User: How does a nanobody grip a site made mostly of beta strands, where greasy side chains lie among charged and polar ones? My target is a DUF1934 domain-containing protein from Mesomycoplasma.

Target: MKVKFFSGINLDSKIEKIIEFISPITVTKEKINNSEMLVYETLNPENNTMIRLEILDENLTVFSGENTLFFELNKEVDNVFFNNGTEVMVSTFLKKFEHSSNLILLEYDLFLKGNNNNNNNNKIATYITNMELIND

Starting nanobody: QLQLVETGGGLVKPGGSLRLSCVVSGFPLLAFKLAWVRQAPGKELEWVSDIVLIGDSTYYADSVKGRFTISTDNAKNTLYLQMSSLKPEDTAVYYCARNHVFDDSDIVYWGQGTQVTVSS

A model of the two together, with the target as the first chain:
């Protein structure tokens, strides 16, 4: 199975590409209590970075290089982002999540934490991740 | 519309100072790494300095460390390069550039450049 992976920044009505690749992807299932976790793993061939997505109900965890981001649909979730070894306190807000046999789509906001004066001024960007799953 | 517009270049004597400005628009500054690069006559592009607003990190090439200071004014969407103790070797076209903070690839967008000439 292969994935067509796309990630970009949503700039109003246009999307600016950050990353796009086609790579082999593995899908496994793990049983956790009364629920089933789906685990997707692929490799970005351009920089040799492993990408792992864990889906448990409406909770998502994305591993990419040094970073791990936690998401919960329609909820602000506290996270730590690493930039070249520097920790930055951020939060995620997953606005849209689609998951089917051939598509995984995330749309989320990322916010910088530590500004107590105005939460709307802390938005880093809106991101879109699209994973098209190709059997053959 | 995405724009990066450099200003503040000019002619200056050795030992002088100059401040370059880059006004940016069309993208959220926090999501990007902003940089100054330069090209001297007949030379390849040289990375000078960059700043990552998320985490408030600044970095400099050895050739300019201690003489140049990179900064931003987020309210004005402007990147600055304060240059001091200028040398003839600093003569170049200076470009403002940006790259995604999650992307460690080459610089993707840059402006038209501003000429800096350091001469007696």
């Amino acid at each position: 199975m292969k994935v067509k992976f796309f990630s970009g920044i949503n700039l109003d009505s246009k999307i600016e590409k950050i990353i796009e690749f086609i790579s082999p992807i593995t899908v496994t299932k793990e049983k956790i209590n009364n629920s089933e976790m789906l685990v997707y793993e692929t490799l970005n061939p351009e920089n040799n970075t492993m990408i792992r997505l864990e889906i448990l109900d409406e909770n998502l965890t994305v591993f990419s290089g040094e970073n791990t981001l936690f998401f919960e649909l329609n909820k602000e979730v506290d996270n730590v982002f690493f930039n070249n070894g520097t920790e930055v306190m951020v939060s995620t807000f997953l606005k849209k999540f689609e998951h089917s046999s051939n598509l995984i789509l995330l749309e989320y906001d990322l916010f910088l934490k530590g500004n107590n004066n105005n939460n709307n001024n802390n938005k880093i960007a809106t991101y879109i991740t699209n994973m098209e799953l190709i059997n053959d | 519309q995405l724009q990066l517009v450099e200003t503040g270049g000019g002619l200056v004597k050795p030992g002088g100072s100059l401040r370059l400005s880059c006004v940016v628009s069309g993208f959220p500054l926090l999501a990007f790494k902003l940089a100054w690069v330069r090209q001297a006559p007949g030379k390849e592009l040289e990375w000078v300095s960059d700043i990552v607003l998320i985490g408030d990190s600044t970095y400099y090439a050895d050739s300019v460390k201690g003489r140049f200071t990179i900064s931003t004014d987020n309210a004005k969407n402007t990147l600055y390069l304060q240059m001091s103790s200028l040398k003839p070797e600093d003569t170049a076209v200076y470009y403002c550039a940006r790259n995604h903070v999650f992307d460690d690839s080459d610089i993707v967008y840059w402006g038209q450049g501003t000429q800096v000439t350091v001469s007696s």

Reply: It has to cover hydrophobic surface without burying unpaired charges. Every structure and outcome here is computed from modeled complexes, not measured. Numbering is sequential along each chain, not an antibody scheme.

In the binder's CDR1, Pro28 rests on target Leu11, Leu30 and Ala31 on Ile124, and Phe32 on Ile9. CDR2's Ile54 nestles among target Phe81, Val88, Leu112 and Ile124. In CDR3, Phe102 meets target Phe81, Leu110 and Tyr127, while Arg98 forms a salt bridge with target Glu16.

User: Does H100D improve binding to the target?

Reply: No, predicted binding is worse, so the parent sequence stays. CDR3's His100 lies against target Ile9 and Ile18 and hydrogen-bonds to Glu16. With aspartate, the binder cannot be placed reliably, perhaps because that glutamate repels it.

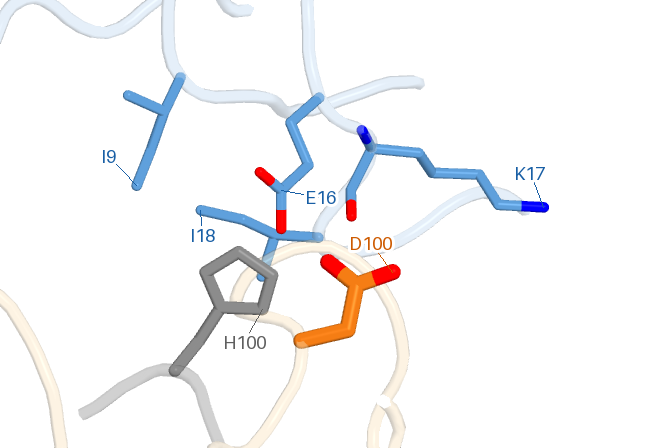
H100D overlaid on the parent's pose, with the old side chain gray, the new one orange, and target Ile9, Glu16, Lys17 and Ile18 blue. Dashes in these pictures mark polar contacts in a single prediction; the discussion ignores those that don't recur across predictions.

User: Is the binder worse after V101I?

Reply: No, it is predicted to bind better, and becomes the parent sequence. CDR3's Val101 only grazes target Asn83, whereas isoleucine, one carbon larger, reaches the hydrophobic ring of Phe81. Binder His100 also trades its hydrogen bond to target Glu16 for packing and hydrogen bonding with Tyr127.

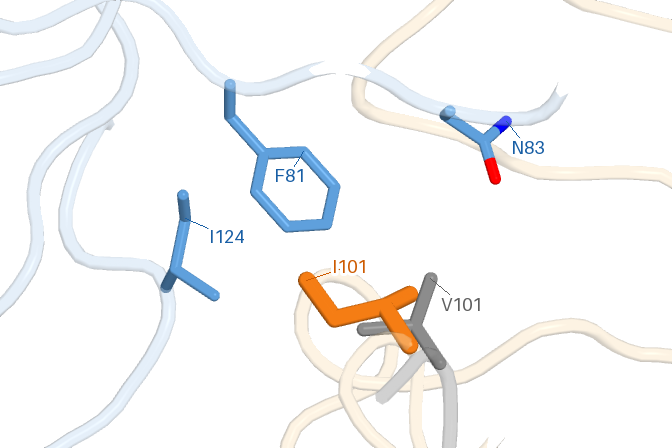
V101I with target Phe81, Asn83 and Ile124.

User: Explain briefly how G55A changes binding.

Reply: It boosts predicted binding and is carried forward. CDR2's Gly55 skims target Thr86 and Val88; alanine also brushes Asn83, and neighboring binder Ile54 regains its packing against target Leu112. The methyl group may steady the loop.

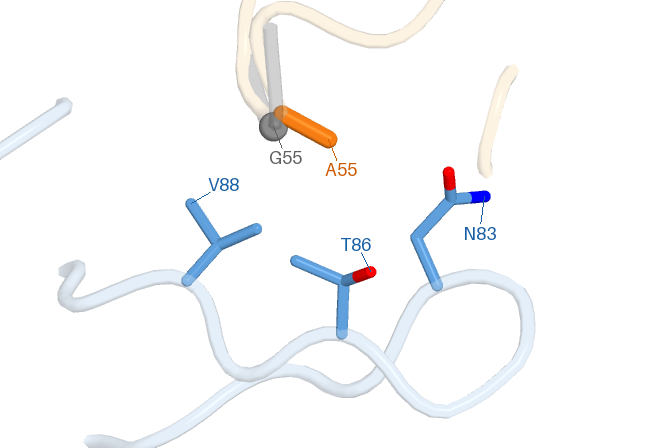
G55A with target Asn83, Thr86 and Val88.

User: With S57T, would the complex be more or less stable?

Reply: About equally stable in the model, so serine stays. Either side chain at this CDR2 position only brushes target Thr86, and the extra methyl finds little to do.

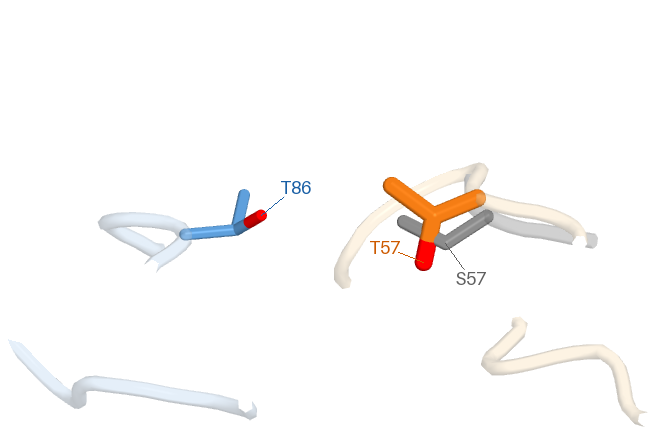
S57T with target Thr86.

User: Would ordering V52T give me a better binder?

Reply: No, an equivalent one is predicted, and it is not kept. Valine and the similarly shaped but polar threonine both graze target Asn83 from CDR2. Binder Pro28 loses its packing on target Leu11 at no evident cost.

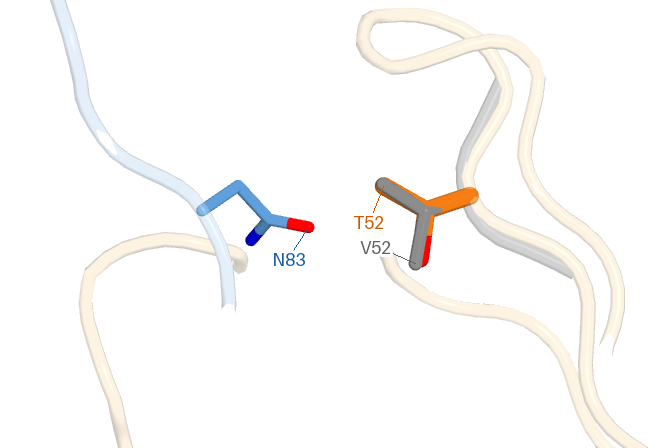
V52T with target Asn83.

User: Does I101V improve binding?

Reply: No, it makes predicted binding worse, so Ile101 stays. The shorter side chain gives up target Phe81 and merely skims Asn83. Binder Ile54 loses target Leu112, and binder His100 shifts from target Tyr127 back to Glu16. New packing of binder Asp103 on target Ile18 apparently cannot compensate.

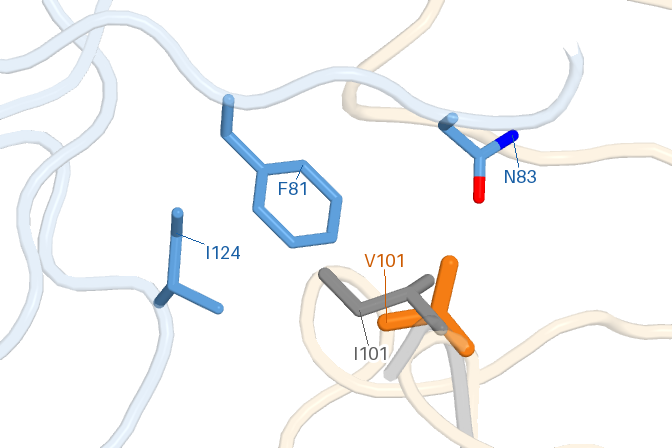
I101V with target Phe81, Asn83 and Ile124.

User: Is the binder worse after F32T, Y59M, R98W and F102T together?

Reply: Yes, far worse by prediction, and the design is dropped. No dependable binding arrangement emerges. The mutations remove the rings covering target Ile9, Phe81, Leu110 and Tyr127, the salt bridge to Glu16, and a CDR2 tyrosine that grazes Asn84. Their individual costs cannot be separated.

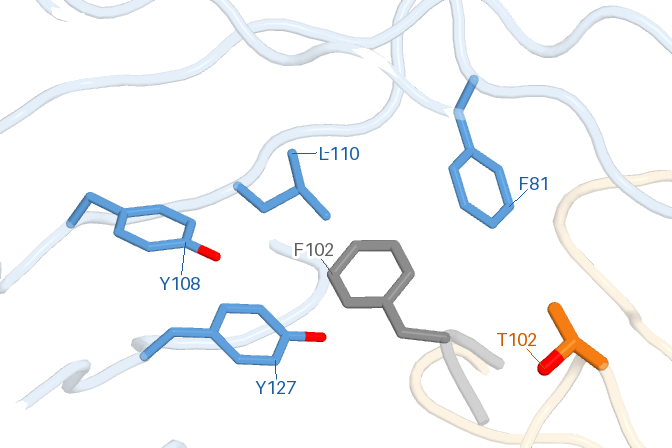
F102T overlaid on the parent's pose, with target Phe81, Tyr108, Leu110 and Tyr127.

User: How do G26I, A31M, F32M and I54E change binding?

Reply: They erode predicted binding severely, leaving the parent sequence in place. The binder's placement becomes uncertain. Glutamate replacing Ile54 would bring charge into the target's greasy cluster around Phe81, a plausible cause. However, CDR1 also loses its ring on target Ile9 and gains bulk near Leu11 and Ile124.

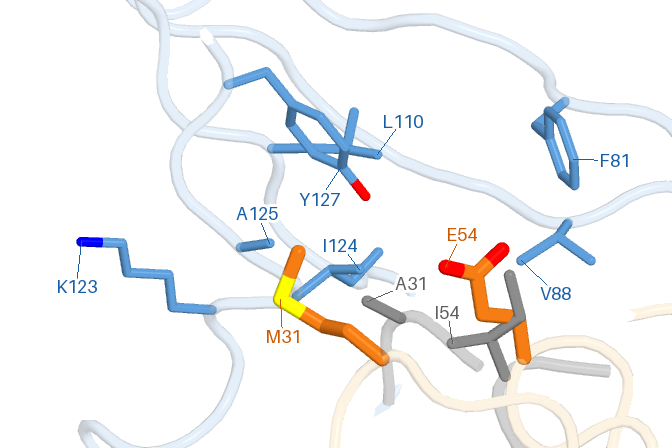
I54E and A31M overlaid on the parent's pose, with target Phe81, Val88, Leu110, Lys123, Ile124, Ala125 and Tyr127.

User: With S57N, Y59N, R98N and I101L, would the complex be more or less stable?

Reply: Less stable in the model, so none is kept. Binder Asn98 cannot keep the salt bridge to target Glu16, and binder Leu101, branched differently from isoleucine, only skims target Phe81 and Asn83. In CDR2, Asn57 makes glancing contacts and Asn59 none that persist. Binder His100 gains a hydrogen bond to the backbone of target Lys17 but loses its bond to Tyr127 and its packing on Ile9. No single mutation can be blamed.

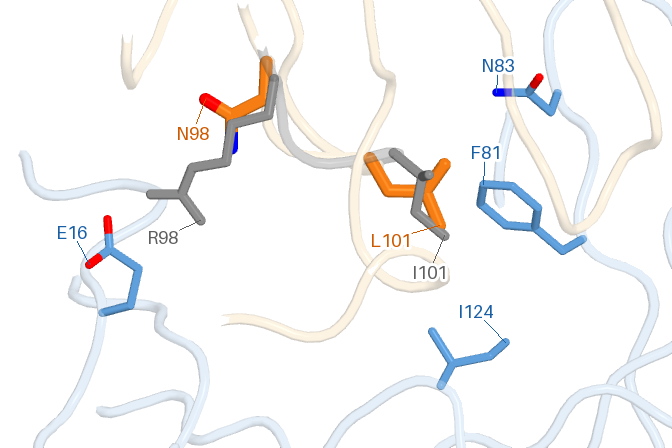
I101L and R98N with target Glu16, Phe81, Asn83 and Ile124.

User: Would ordering P28V give me a better binder?

Reply: No, a worse one is expected, so proline stays. Binder Pro28 sits against target Leu11, while valine only brushes Leu11 and Ile124. Proline's ring restricts the backbone and may help shape CDR1.

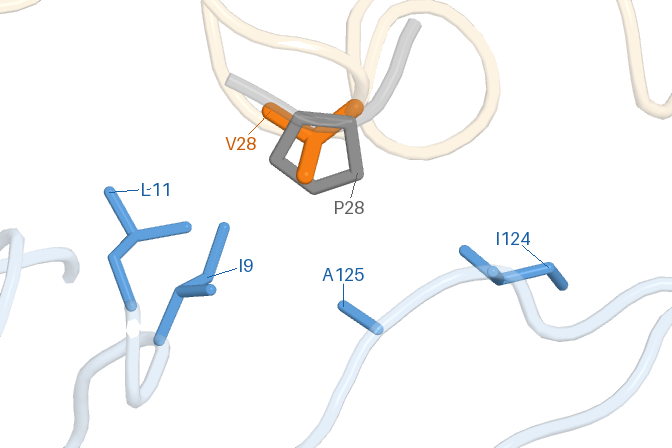
P28V with target Ile9, Leu11, Ile124 and Ala125.

User: Does F32L improve binding?

Reply: No, predicted binding is far worse, and phenylalanine stays. Binder Phe32 covers target Ile9, and with leucine no convincing complex emerges. Hydrophobicity alone seems insufficient; the broad, flat ring may support both the contact and the loop.

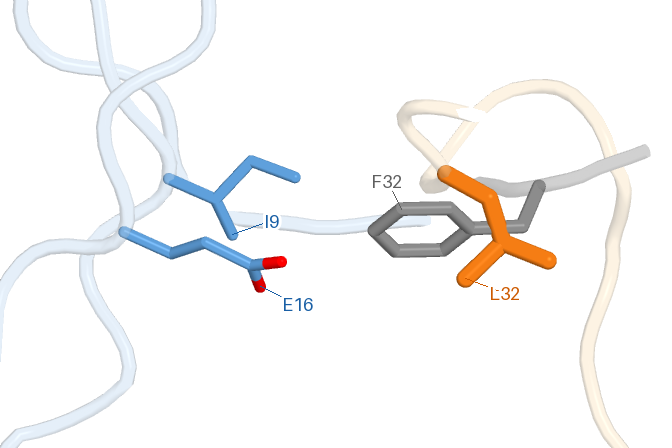
F32L with target Ile9 and Glu16.

User: Is the binder worse after F27Y, P28D, L30G and S57G?

Reply: Yes, it is predicted to bind far worse, and is set aside. Its position on the target is unresolved. Binder Asp28 would put charge beside target Leu11, and binder Gly30 has no side chain to cover target Ile124. Either could hurt, as could the other two mutations, at light contacts with target Leu11 and Thr86.

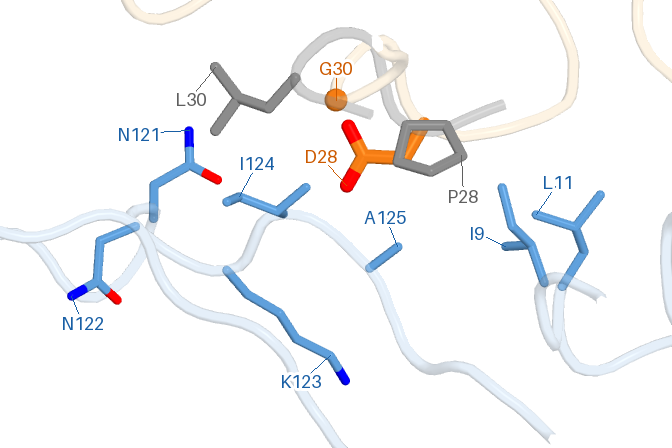
P28D and L30G overlaid on the parent's pose, with target Ile9, Leu11, Asn121, Asn122, Lys123, Ile124 and Ala125.

User: Explain how V52Y, I54D, R98D and F102M change binding.

Reply: They erode predicted binding greatly and are discarded. Without a trustworthy placement, the reasons are inferences. Binder Asp54 would face hydrophobic surface, and Asp98 the like charge of target Glu16. Methionine replaces the ring against target Phe81 and Tyr127, while tyrosine adds bulk near Asn83.

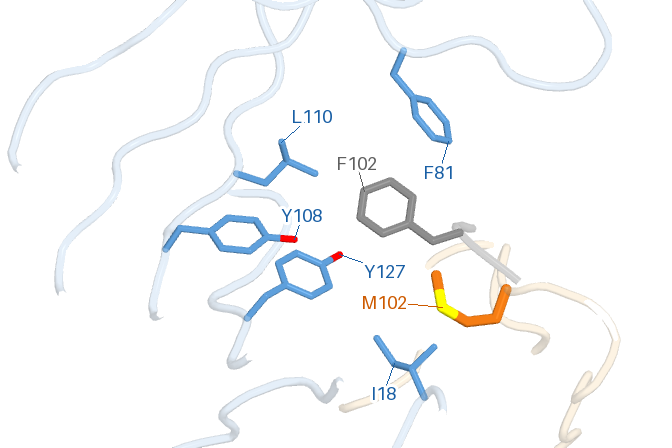
F102M overlaid on the parent's pose, with target Ile18, Phe81, Tyr108, Leu110 and Tyr127.

User: With H100V, would the complex be more or less stable?

Reply: About equally stable by prediction, so histidine stays. Binder His100 contacts target Ile9, Ile18 and Tyr127, whereas valine has no lasting partner and the binder sits differently. The contacts do not explain the tie, but it suggests that aspartate's problem here is more than the loss of histidine.

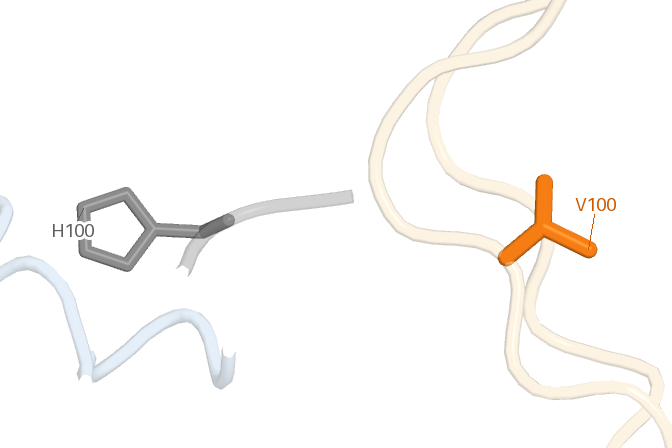
H100V, with the parent binder overlaid on the new pose and no target residue near enough to draw.

User: Would ordering A55Y give me a better binder?

Reply: No, a worse one is predicted, so alanine stays. Tyrosine replaces alanine's light touches with packing against target Phe81, Asn83 and Val88, but binder Ile54 loses target Phe81 and binder Pro28 loses target Leu11. The large ring seems to compete with its neighbor for the same surface.

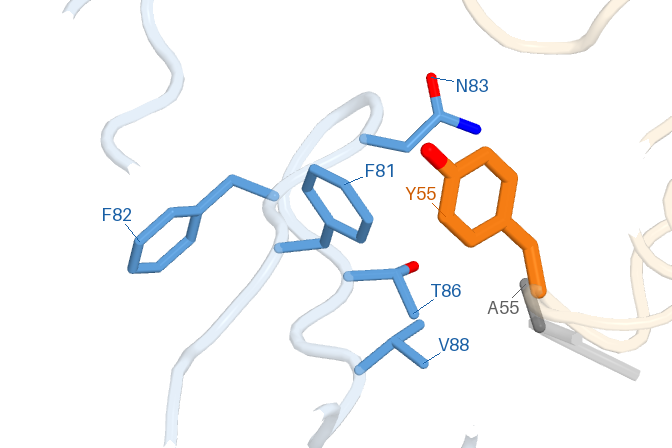
A55Y with target Phe81, Phe82, Asn83, Thr86 and Val88.

User: Does S57L improve binding?

Reply: No, it makes modeled binding worse and is not kept. Leucine presses on target Thr86, which serine only grazes, while binder Pro28 slips off target Leu11. That loss also accompanies the neutral V52T, so the contacts leave this result unexplained.

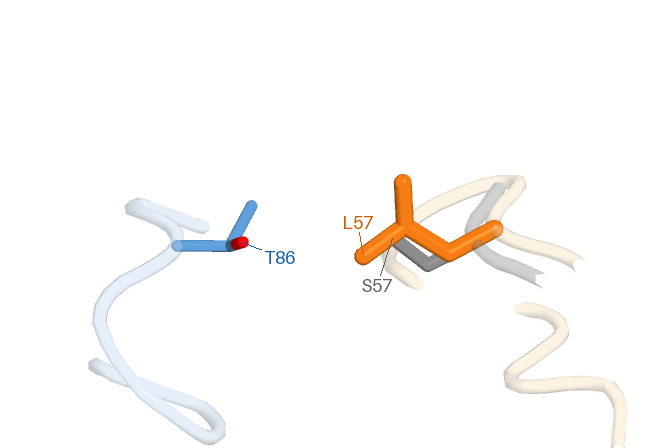
S57L with target Thr86.

User: Is the binder worse after S57T, D103G, D104P and Y109K?

Reply: No, it is predicted to bind better, and all four mutations are kept. In CDR3, Pro104 settles against target Ile19 and Asn47, where aspartate has no steady partner. Binder Gly103 gives up a faint touch on target Ile18, and binder Lys109 newly brushes target Glu16. CDR2's Thr57 and Ala55 now pack against target Thr86. Binder His100 moves from target Tyr127 to a hydrogen bond with Glu16, and binder Pro28 leaves target Leu11.

A stiffer, less negative CDR3 may suit this surface, but no mutation can take sole credit, and S57T alone is neutral.

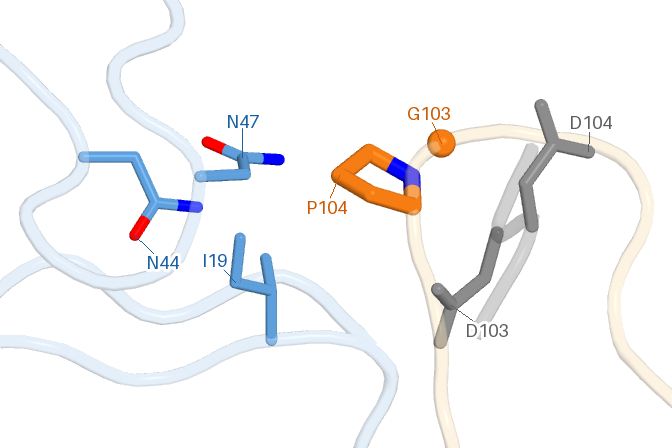
D104P and D103G, with the parent binder overlaid on the new pose, beside target Ile19, Asn44 and Asn47.

User: Which design is best overall?

Reply: The one carrying G55A, S57T, V101I, D103G, D104P and Y109K. It is predicted to bind far better than the starting nanobody, with moderate confidence in its modeled interface.

Final nanobody: QLQLVETGGGLVKPGGSLRLSCVVSGFPLLAFKLAWVRQAPGKELEWVSDIVLIADTTYYADSVKGRFTISTDNAKNTLYLQMSSLKPEDTAVYYCARNHIFGPSDIVKWGQGTQVTVSS

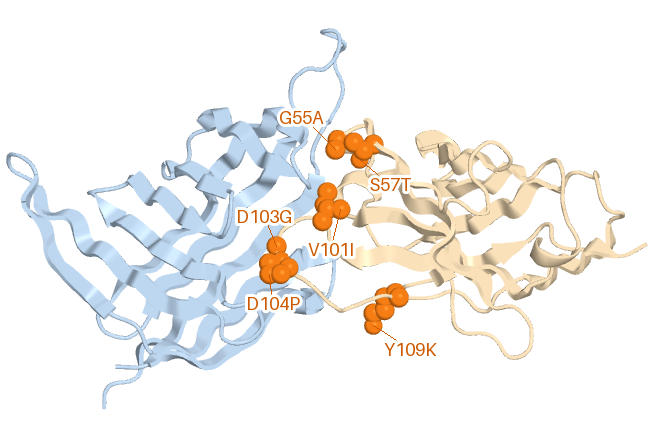
The final complex, with the target pale blue, the binder pale orange, and side chains that differ from the start as orange spheres.

User: What does this target want from a binder?

Reply: The predictions favor closely fitted hydrophobic side chains. Single mutations support the binder's aromatic Phe32 over target Ile9, rigid Pro28 in CDR1, isoleucine rather than valine at 101, and alanine rather than glycine or tyrosine at 55.

Contacts and combined mutations suggest keeping binder Leu30 on target Ile124, binder Ile54 and Phe102 around target Phe81, and a positive Arg98 opposite target Glu16. The binder's Thr57, Gly103, Pro104 and Lys109 are favored as a set, while position 52 tolerates threonine and position 100 valine, the latter with a changed pose.

The predictions disfavor leucine at binder position 32, aspartate at 100, bulk at 55 or 57 and, less certainly, acidic residues at 28, 54 or 98.